# Residue replacements in a minibinder against a Nocardioidaceae A9CJY8-like protein

The target is an A9CJY8-like N-terminal domain-containing protein from Nocardioidaceae, and the sequence used may cover only one of its domains.

Target sequence: MSIEKYPETLAVVRLGPGAEVPGWAESSSVFAILATATETTLVCAARSVPTKSRHERPFTAYRVERGTPVPEGARVLSAFDRDWVLVPGADVERAEEEWRRSGQSVEPAVPTTPGEKQK

Starting minibinder, 66 residues: SRVQVALRALERSGIVPPLRPGDAYMFFRDPEGRRFLNVSSPAYERVPFEIAPDGRILRQDLTPRQ

The two are predicted to dock like this:
């Protein structure tokens, strides 16, 4: 099985309960909102986050096939055909080693199909 | 936000019970622009919905917790 590693560094931004999503966060290519009664948390491109905001960085996003083992400490966002796994930067080396040991291959994500459009 | 619109639509439709305090939802947009809502609660596992830009539910799969 193949795991796609996305190159963009992500941040986790804490907005507090009931907060509206800022417009700057919705422009990220990978974007998530996690909301409970007591908090709203964003995941978005780290480069988009205002420096004064409450945030943690870095995180790496991976797109995985259903059934791929999830590393400890990672977050999962489910989609029907594939899932997304968000790994804190401190855990990336361990997570990728664990995946490789389980028979997975970690490959760079390809945002476009190269070569086929080179004319 | 379109997440809030989708949550209210789910509650009104009766597809899932009304979300209680302590429930969680996770909106996600992938690089292809597809929009997903994941709903987690003591009553439901992490349940994916695919959502149109206007908040309509395109796909759903409900898996109740034990």
């Amino acid at each position: 099985m193949s795991i796609e590693k996305y190159p963009e560094t992500l941040a986790v931004v804490r907005l507090g309960p009931g907060a509206e999503v800022p417009g700057w966060a919705e422009s990220s290519s990978v974007f998530a909102i996690l909301a409970t009664a007591t908090e709203t948390t964003l995941v978005c491109a780290a480069r988009s986050v205002p420096t004064k905001s409450r945030h943690e960085r870095p995180f790496t996003a991976y797109r995985v096939e259903r059934g791929t083992p999830v590393p400890e400490g990672a977050r999962v966002l489910s989609a029907f055909d594939r899932d997304w796994v968000l790994v804190p930067g401190a855990d990336v080396e361990r997570a990728e080693e664990e995946w490789r040991r389980s028979g997975q291959s970690v490959e760079p994500a390809v945002p476009t199909t190269p070569g086929e459009k080179q004319k | 936000s379109r997440v809030q619109v989708a949550l209210r639509a789910l509650e009104r439709s009766g597809i899932v019970p009304p979300l209680r305090p302590g429930d969680a939802y996770m909106f996600f947009r992938d690089p292809e622009g597809r929009r997903f809502l994941n709903v987690s609660s003591p009553a439901y596992e992490r349940v994916p919905f695919e959502i149109a830009p206007d908040g309509r539910i395109l796909r759903q799969d409900l898996t109740p917790r034990q």

The site on the target includes the strand from F31 to A35, the stretch from L77 to D81, and the neighboring residues Y6, E26, R63, R66 and W84. In the starting design, the binder's first strand pairs with the target through backbone hydrogen bonds, from binder Y25, F27 and R29 to target A35, I33 and F31, respectively.

All structures and outcomes here come from computational prediction, and none from an assay. Each mutant is made from the best design so far, called the template, and is compared with it. Replacements are always in the binder.

## F to V at position 28

Replacing F with V at position 28, in the first strand, is predicted to be neutral. The phenyl ring rests against target V30, A32, L77 and W84, whereas valine only grazes this region. Binder P31 gains contacts with target V30 and T112, and binder D61 with target F80, which may offset the lost packing. The template is unchanged.

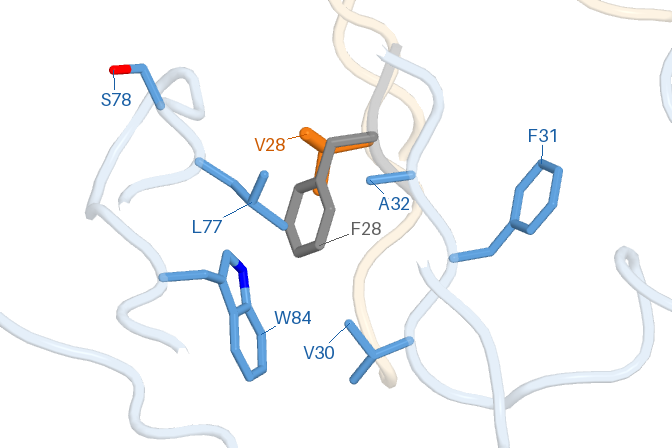
F to V at position 28, with the old side chain in gray, the new one in orange, and target V30, F31, A32, L77, S78 and W84 in blue. The close-ups each come from a single predicted structure, whose polar contacts are dashed; the text follows the consensus of the predictions, so the two can differ.

## A to P at position 24

A to P at position 24, in the loop before the first strand, is computed to be favorable. Both residues make only marginal contact with target A35 and T36. Elsewhere, binder G22 gains a backbone hydrogen bond with target A37, binder R2 forms a salt bridge and a hydrogen bond with target E26, and binder F27 loses its packing against target I33. Proline restricts the backbone and may hold the loop in a shape that extends the strand pairing. This mutant becomes the template.

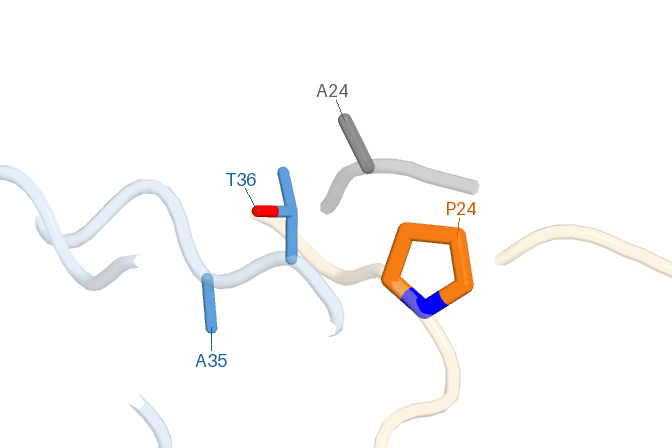
A to P at position 24, beside target A35 and T36.

## Y to M at position 25 and F to M at position 27

The mutant with Y to M at position 25 and F to M at position 27 is predicted to be strongly deleterious. In the template's first strand, Y25 covers target I33 and A35, and F27 lies against target F31. The mutant cannot be placed reliably on the target. Flexible methionines may cover this surface less well than flat rings, although their separate effects are unknown. Neither is kept.

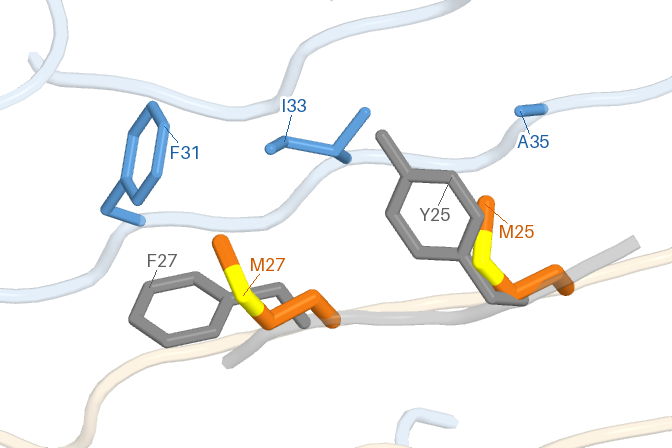
Y to M at position 25 and F to M at position 27, with target F31, I33 and A35.

## D to N at position 23 and R to Y at position 29

Together, D to N at position 23 and R to Y at position 29 are computed to be strongly unfavorable. Binder D23, in a loop, only brushes target A35. Binder R29, in the first strand, lies along target F31 and hydrogen-bonds to the backbone of target E26 and S28. The mutant has no dependable docked arrangement and is discarded. Tyrosine probably cannot reproduce arginine's bonds to backbone carbonyls, but position 23 may also contribute.

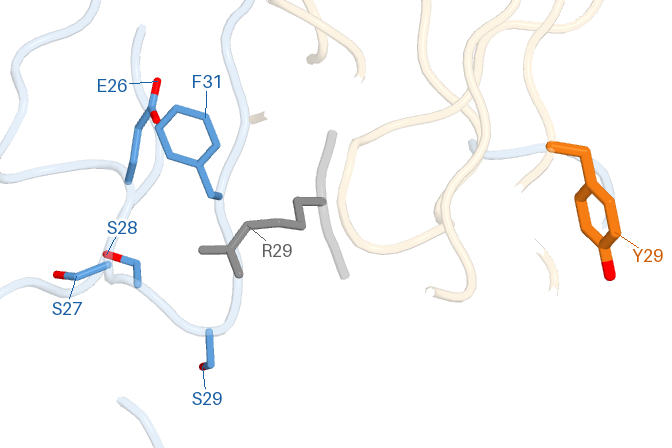
R to Y at position 29, laid onto the template's pose, with target E26, S27, S28, S29 and F31.

## Y to L at position 25 and E to Q at position 32

Combining Y to L at position 25 with E to Q at position 32 is predicted to be deleterious. Leucine preserves the backbone bond and packing with target A35 but no longer covers target I33. In the loop after the first strand, neutral glutamine gives up the salt bridge to target R63. Either loss could account for the result, and the template stays.

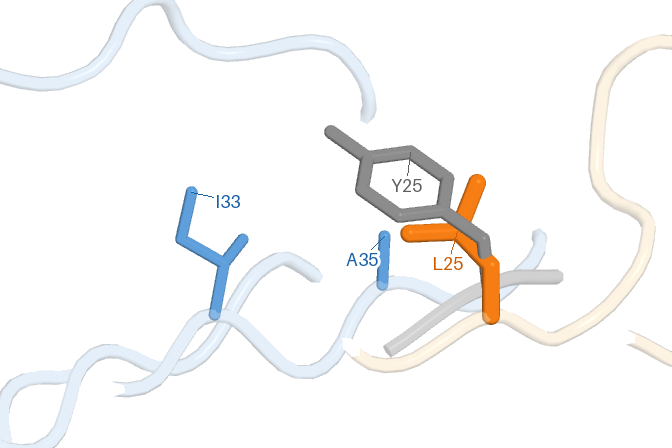
Y to L at position 25, with target I33 and A35.

## F to D at position 28 and F to N at position 49

F to D at position 28, paired with F to N at position 49, is predicted to be strongly deleterious. Binder F28 occupies the nonpolar patch of target V30, A32, L77 and W84, while binder F49, in the third strand, hardly meets target F80. No reliable complex emerges for the mutant. Burying a carboxylate in that patch is a likely cost, though losing the ring at 49 could also disturb the binder's fold. Both replacements are dropped.

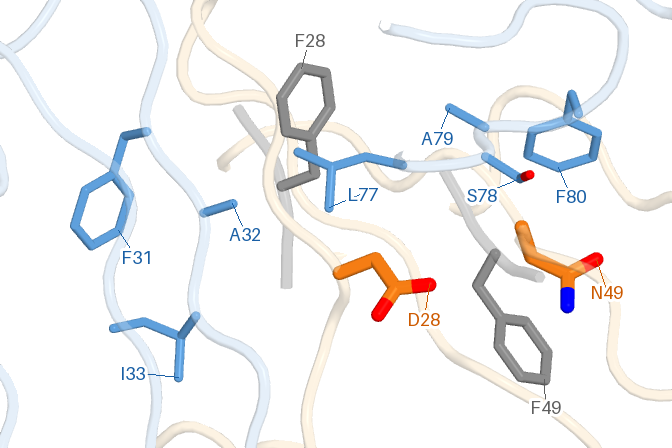
F to D at position 28 and F to N at position 49, laid onto the template's pose, with target F31 to I33 and L77 to F80.

## V to M at position 3 and P to I at position 48

V to M at position 3 with P to I at position 48 is predicted to be neutral. In the binder's helix, position 3 trades contact with target V21 for target I33. In the third strand, isoleucine meets target F80 as proline does. These nonpolar contacts appear roughly equivalent, and the template is retained.

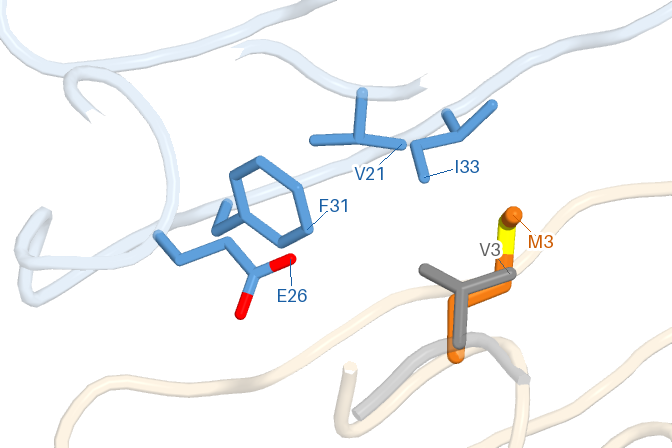
V to M at position 3, with target V21, E26, F31 and I33.

## P to Q at position 24 and R to G at position 46

The pairing of P to Q at position 24 with R to G at position 46 is computed to be strongly unfavorable. Binder P24 has little direct contact, and binder R46, in the third strand, sits near the like charge of target R66. These contacts do not explain the result, and the mutant's placement is uncertain. Removing a proline and putting glycine in a strand may both loosen the backbone. The mutant is set aside.

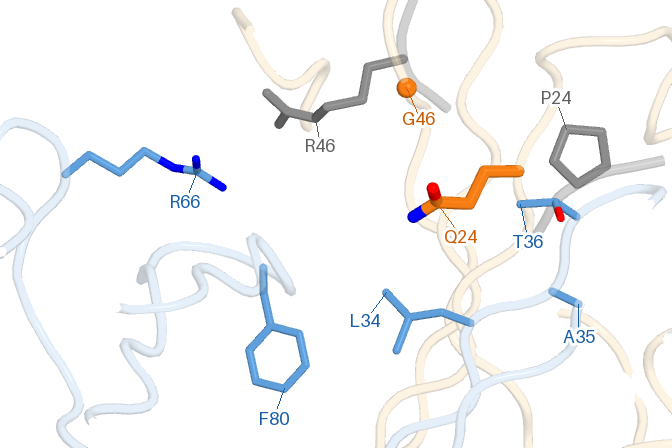
P to Q at position 24 and R to G at position 46, with target L34, A35, T36, R66 and F80.

## F to E at position 27

On its own, F to E at position 27 is predicted to be deleterious. Glutamate keeps the backbone bond with target I33 and leans against that residue, but the ring contact with target F31 is gone. Binder Y25 also loses target I33, and binder R2 its bonds to target E26. A charged side chain seems ill suited to this nonpolar face even with the strand still paired. The template keeps F27.

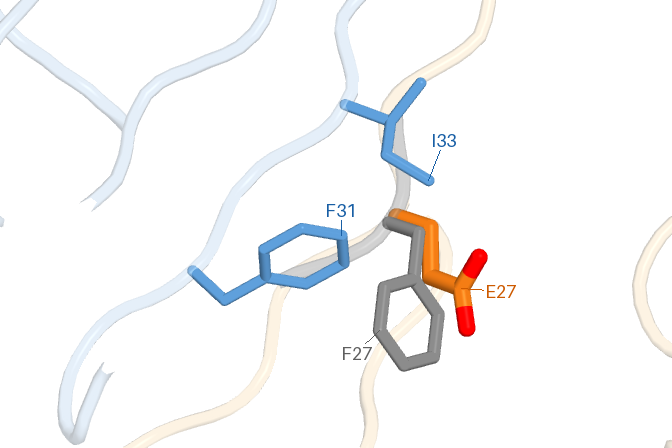
F to E at position 27, with target F31 and I33.

## R to I at position 59 and Q to A at position 60

In the fourth strand, R to I at position 59 with Q to A at position 60 is computed to be unfavorable. Binder R59 lies against target F80, whereas isoleucine makes no consistent contact and the alanine at 60 meets the ring instead. Binder R2 and D30 also lose contacts with target E26 and W84, respectively. A methyl group may be a poor substitute for the long arginine beside this ring. Neither replacement is adopted.

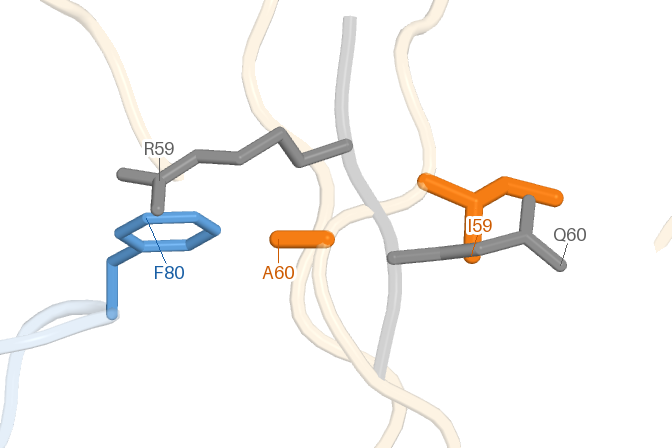
R to I at position 59 and Q to A at position 60, with target F80.

## F to W at position 28 and F to V at position 36

The mutant carrying F to W at position 28 and F to V at position 36 is predicted to be deleterious. Tryptophan retains target A32, L77 and W84 and exchanges V30 for A79. Valine, in the second strand, still touches target A79 and F80. Such similar contacts offer no clear explanation, though the indole may crowd the patch or valine may cover too little. The template stands.

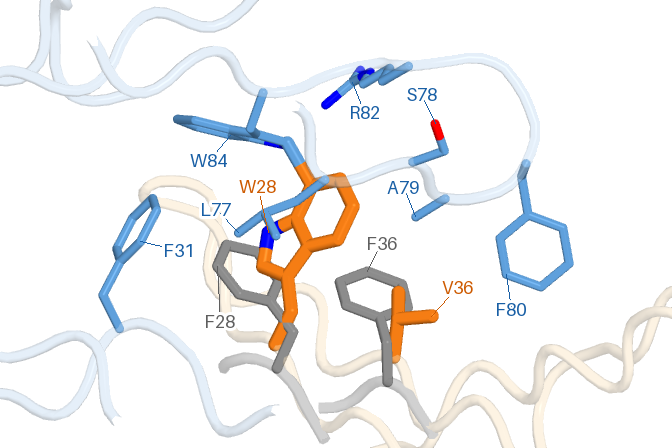
F to W at position 28 and F to V at position 36, with target F31, L77 to F80, R82 and W84.

## F to L at position 28 and D to R at position 61

F to L at position 28 together with D to R at position 61 is predicted to be beneficial. Leucine gives up target V30 but stays against A32, L77 and W84. In the fourth strand, arginine keeps aspartate's contact with target F80 and adds a hydrogen bond to its backbone. That bond, a better aliphatic fit at 28, or both may explain the gain. Both replacements enter the template.

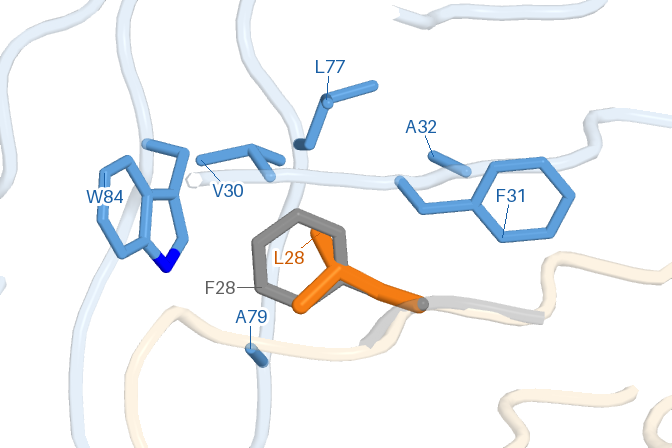
F to L at position 28, with target V30, F31, A32, L77, A79 and W84.

## F to I at position 36

F to I at position 36 is computed to be neutral. Isoleucine stays against target F80 but loses A79. Binder L28 also loses target L77, while binder E50 gains target F80. A smaller nonpolar residue thus appears acceptable here, although the template retains F36.

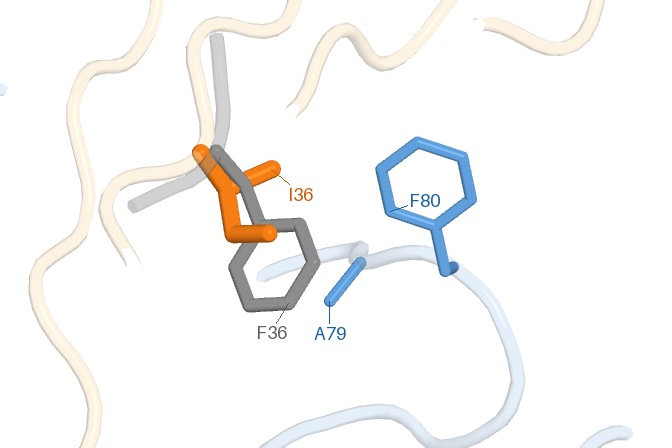
F to I at position 36, with target A79 and F80.

## N to Y at position 38

In the second strand, N to Y at position 38 is predicted to be neutral. Asparagine hydrogen-bonds to the backbone of target S78. Tyrosine bonds to the backbone of target S78, A79 and F80 and lies over S78 and A79. Why this broader contact brings no gain is unclear, and the replacement is not carried forward.

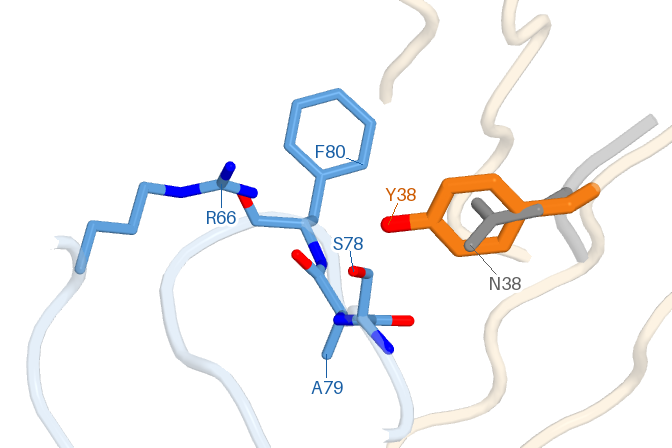
N to Y at position 38, with target R66, S78, A79 and F80.

## R to D at position 2

The replacement of R with D at position 2, in the helix, is computed to be favorable. In the current template R2 has no persistent target contact, and aspartate only skims target E26, itself an acid. Binder D30 regains contact with target W84. The local contacts do not explain the gain, but an acidic residue near the start of a helix can stabilize it, which may apply here. The template now carries D2.

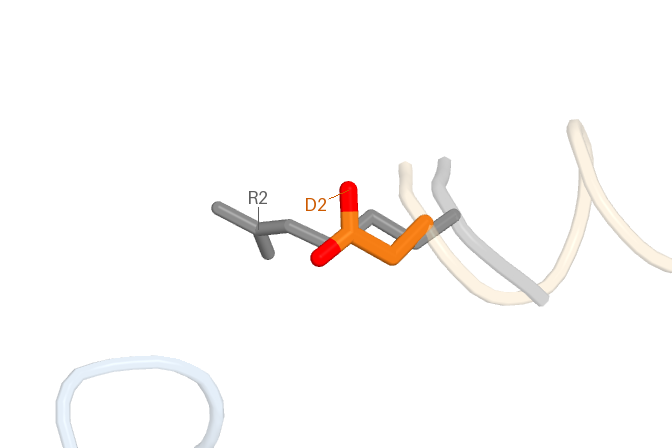
R to D at position 2, with no target residue close enough to be drawn.

## S to K at position 1

At the N terminus, S to K at position 1 is predicted to be deleterious. Serine scarcely reaches target E26, whereas the lysine residue forms a backbone hydrogen bond to it. Binder D2, however, now lies close to that same acid, and repulsion may outweigh the new bond. The template keeps S1.

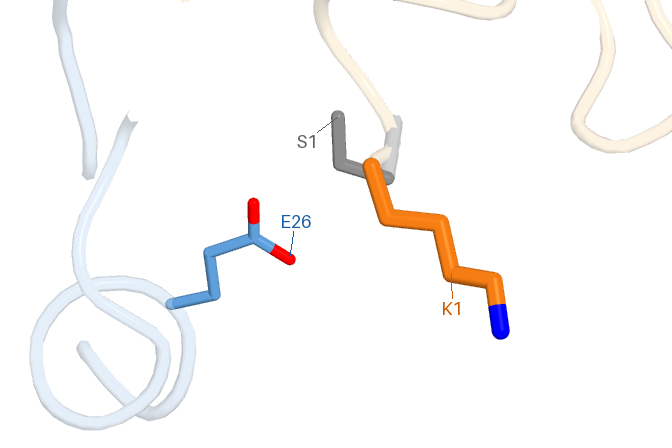
S to K at position 1, with target E26.

## P to Y at position 48 and F to L at position 49

Jointly, P to Y at position 48 and F to L at position 49 are predicted to be beneficial. Tyrosine takes over proline's contact with target F80, and position 49 remains peripheral. Binder M26 gains contact with target L77, and binder R46 no longer lies near the like charge of target R66. Removing proline may regularize the third strand, or leucine may adjust its packing; the effects are not separated. This mutant becomes the template.

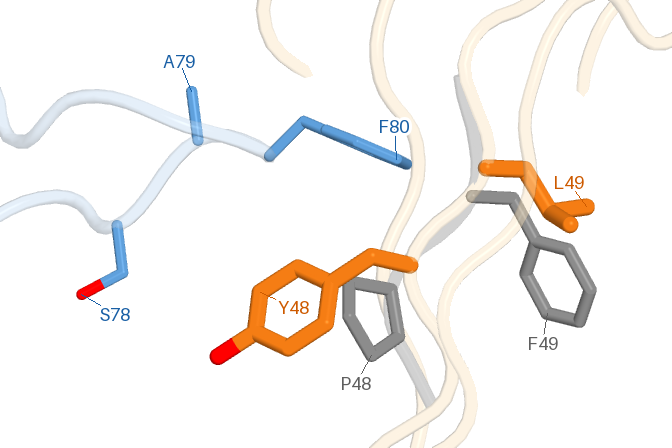
P to Y at position 48 and F to L at position 49, with target S78, A79 and F80.

## N to S at position 38 and Y to E at position 48

N to S at position 38 with Y to E at position 48 is computed to be neutral. Serine loses the bond to target S78, while glutamate still lies against target F80. Binder M26 and L28 lose target L77, binder R59 loses a salt bridge with target D81, and binder V3 gains target I33. The result suggests that neither the bond at 38 nor a ring at 48 is essential. The template is unchanged.

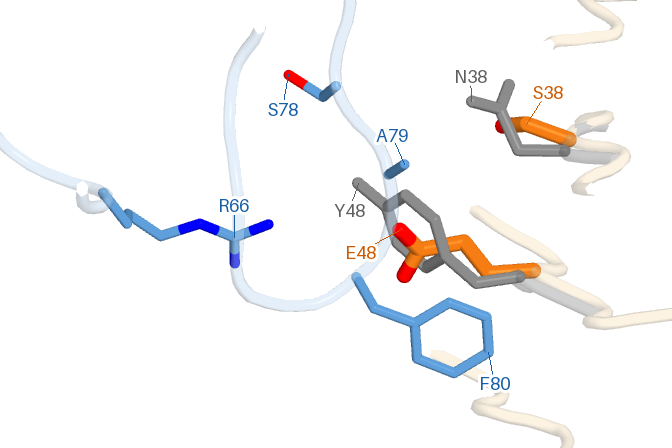
N to S at position 38 and Y to E at position 48, with target R66, S78, A79 and F80.

## Q to T at position 60

Q to T at position 60 is predicted to be neutral. Both side chains make only glancing contact with target F80, consistent with a peripheral role. Binder Y25 loses its packing against target I33 at no evident cost. The template retains Q60.

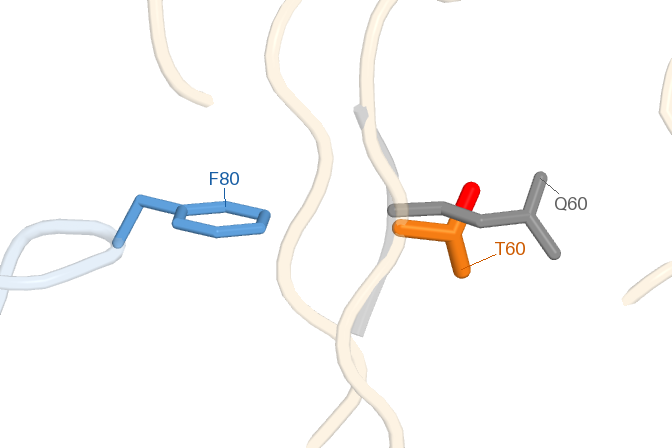
Q to T at position 60, with target F80.

## The resulting design and the target's preferences

The overall best design carries R to D at position 2, A to P at 24, F to L at 28, P to Y at 48, F to L at 49 and D to R at 61. It is computed to be far more favorable than the start, and its interface is predicted with confidence.

Final sequence: SDVQVALRALERSGIVPPLRPGDPYMFLRDPEGRRFLNVSSPAYERVYLEIAPDGRILRQRLTPRQ

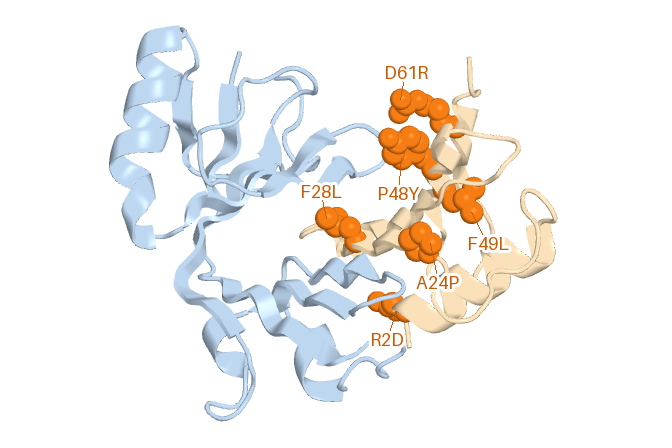
The final complex, with the target in pale blue, the binder in pale orange, and side chains that differ from the start as orange spheres.

The predictions favor a binder strand that pairs with target F31, I33 and A35 through positions 29, 27 and 25, preceded by proline at 24 and a backbone bond from G22 to target A37. On one face of this strand, they favor aromatic residues at 25 and 27 and an arginine at 29 that reaches the backbone of target E26. On the other, nonpolar residues at 26 and 28 cover target A32, L34, L77 and W84, and position 28 needs no ring. Beyond the strand, binder P31 rests against target Y6 and W84, and acids at 30 and 32 pair with target R63.

Target F80 is the other center of the modelled interface, surrounded by a nonpolar residue at binder position 36, a side chain at the tolerant position 48, and arginines at 59 and 61. The arginines also engage target D81 and the F80 backbone, respectively. Binder positions 3, 38 and 60 appear to allow variation, and aspartate is preferred to arginine at 2.

The predictions disfavor glutamate at 27 and lysine at 1 beside D2. With less certainty, because the evidence comes from paired replacements, they also disfavor aspartate or tryptophan at 28, valine at 36, glycine at 46, asparagine at 49, and the loss of binder Y25, R29, E32 or R59. Added contacts alone do not ensure stronger predicted binding.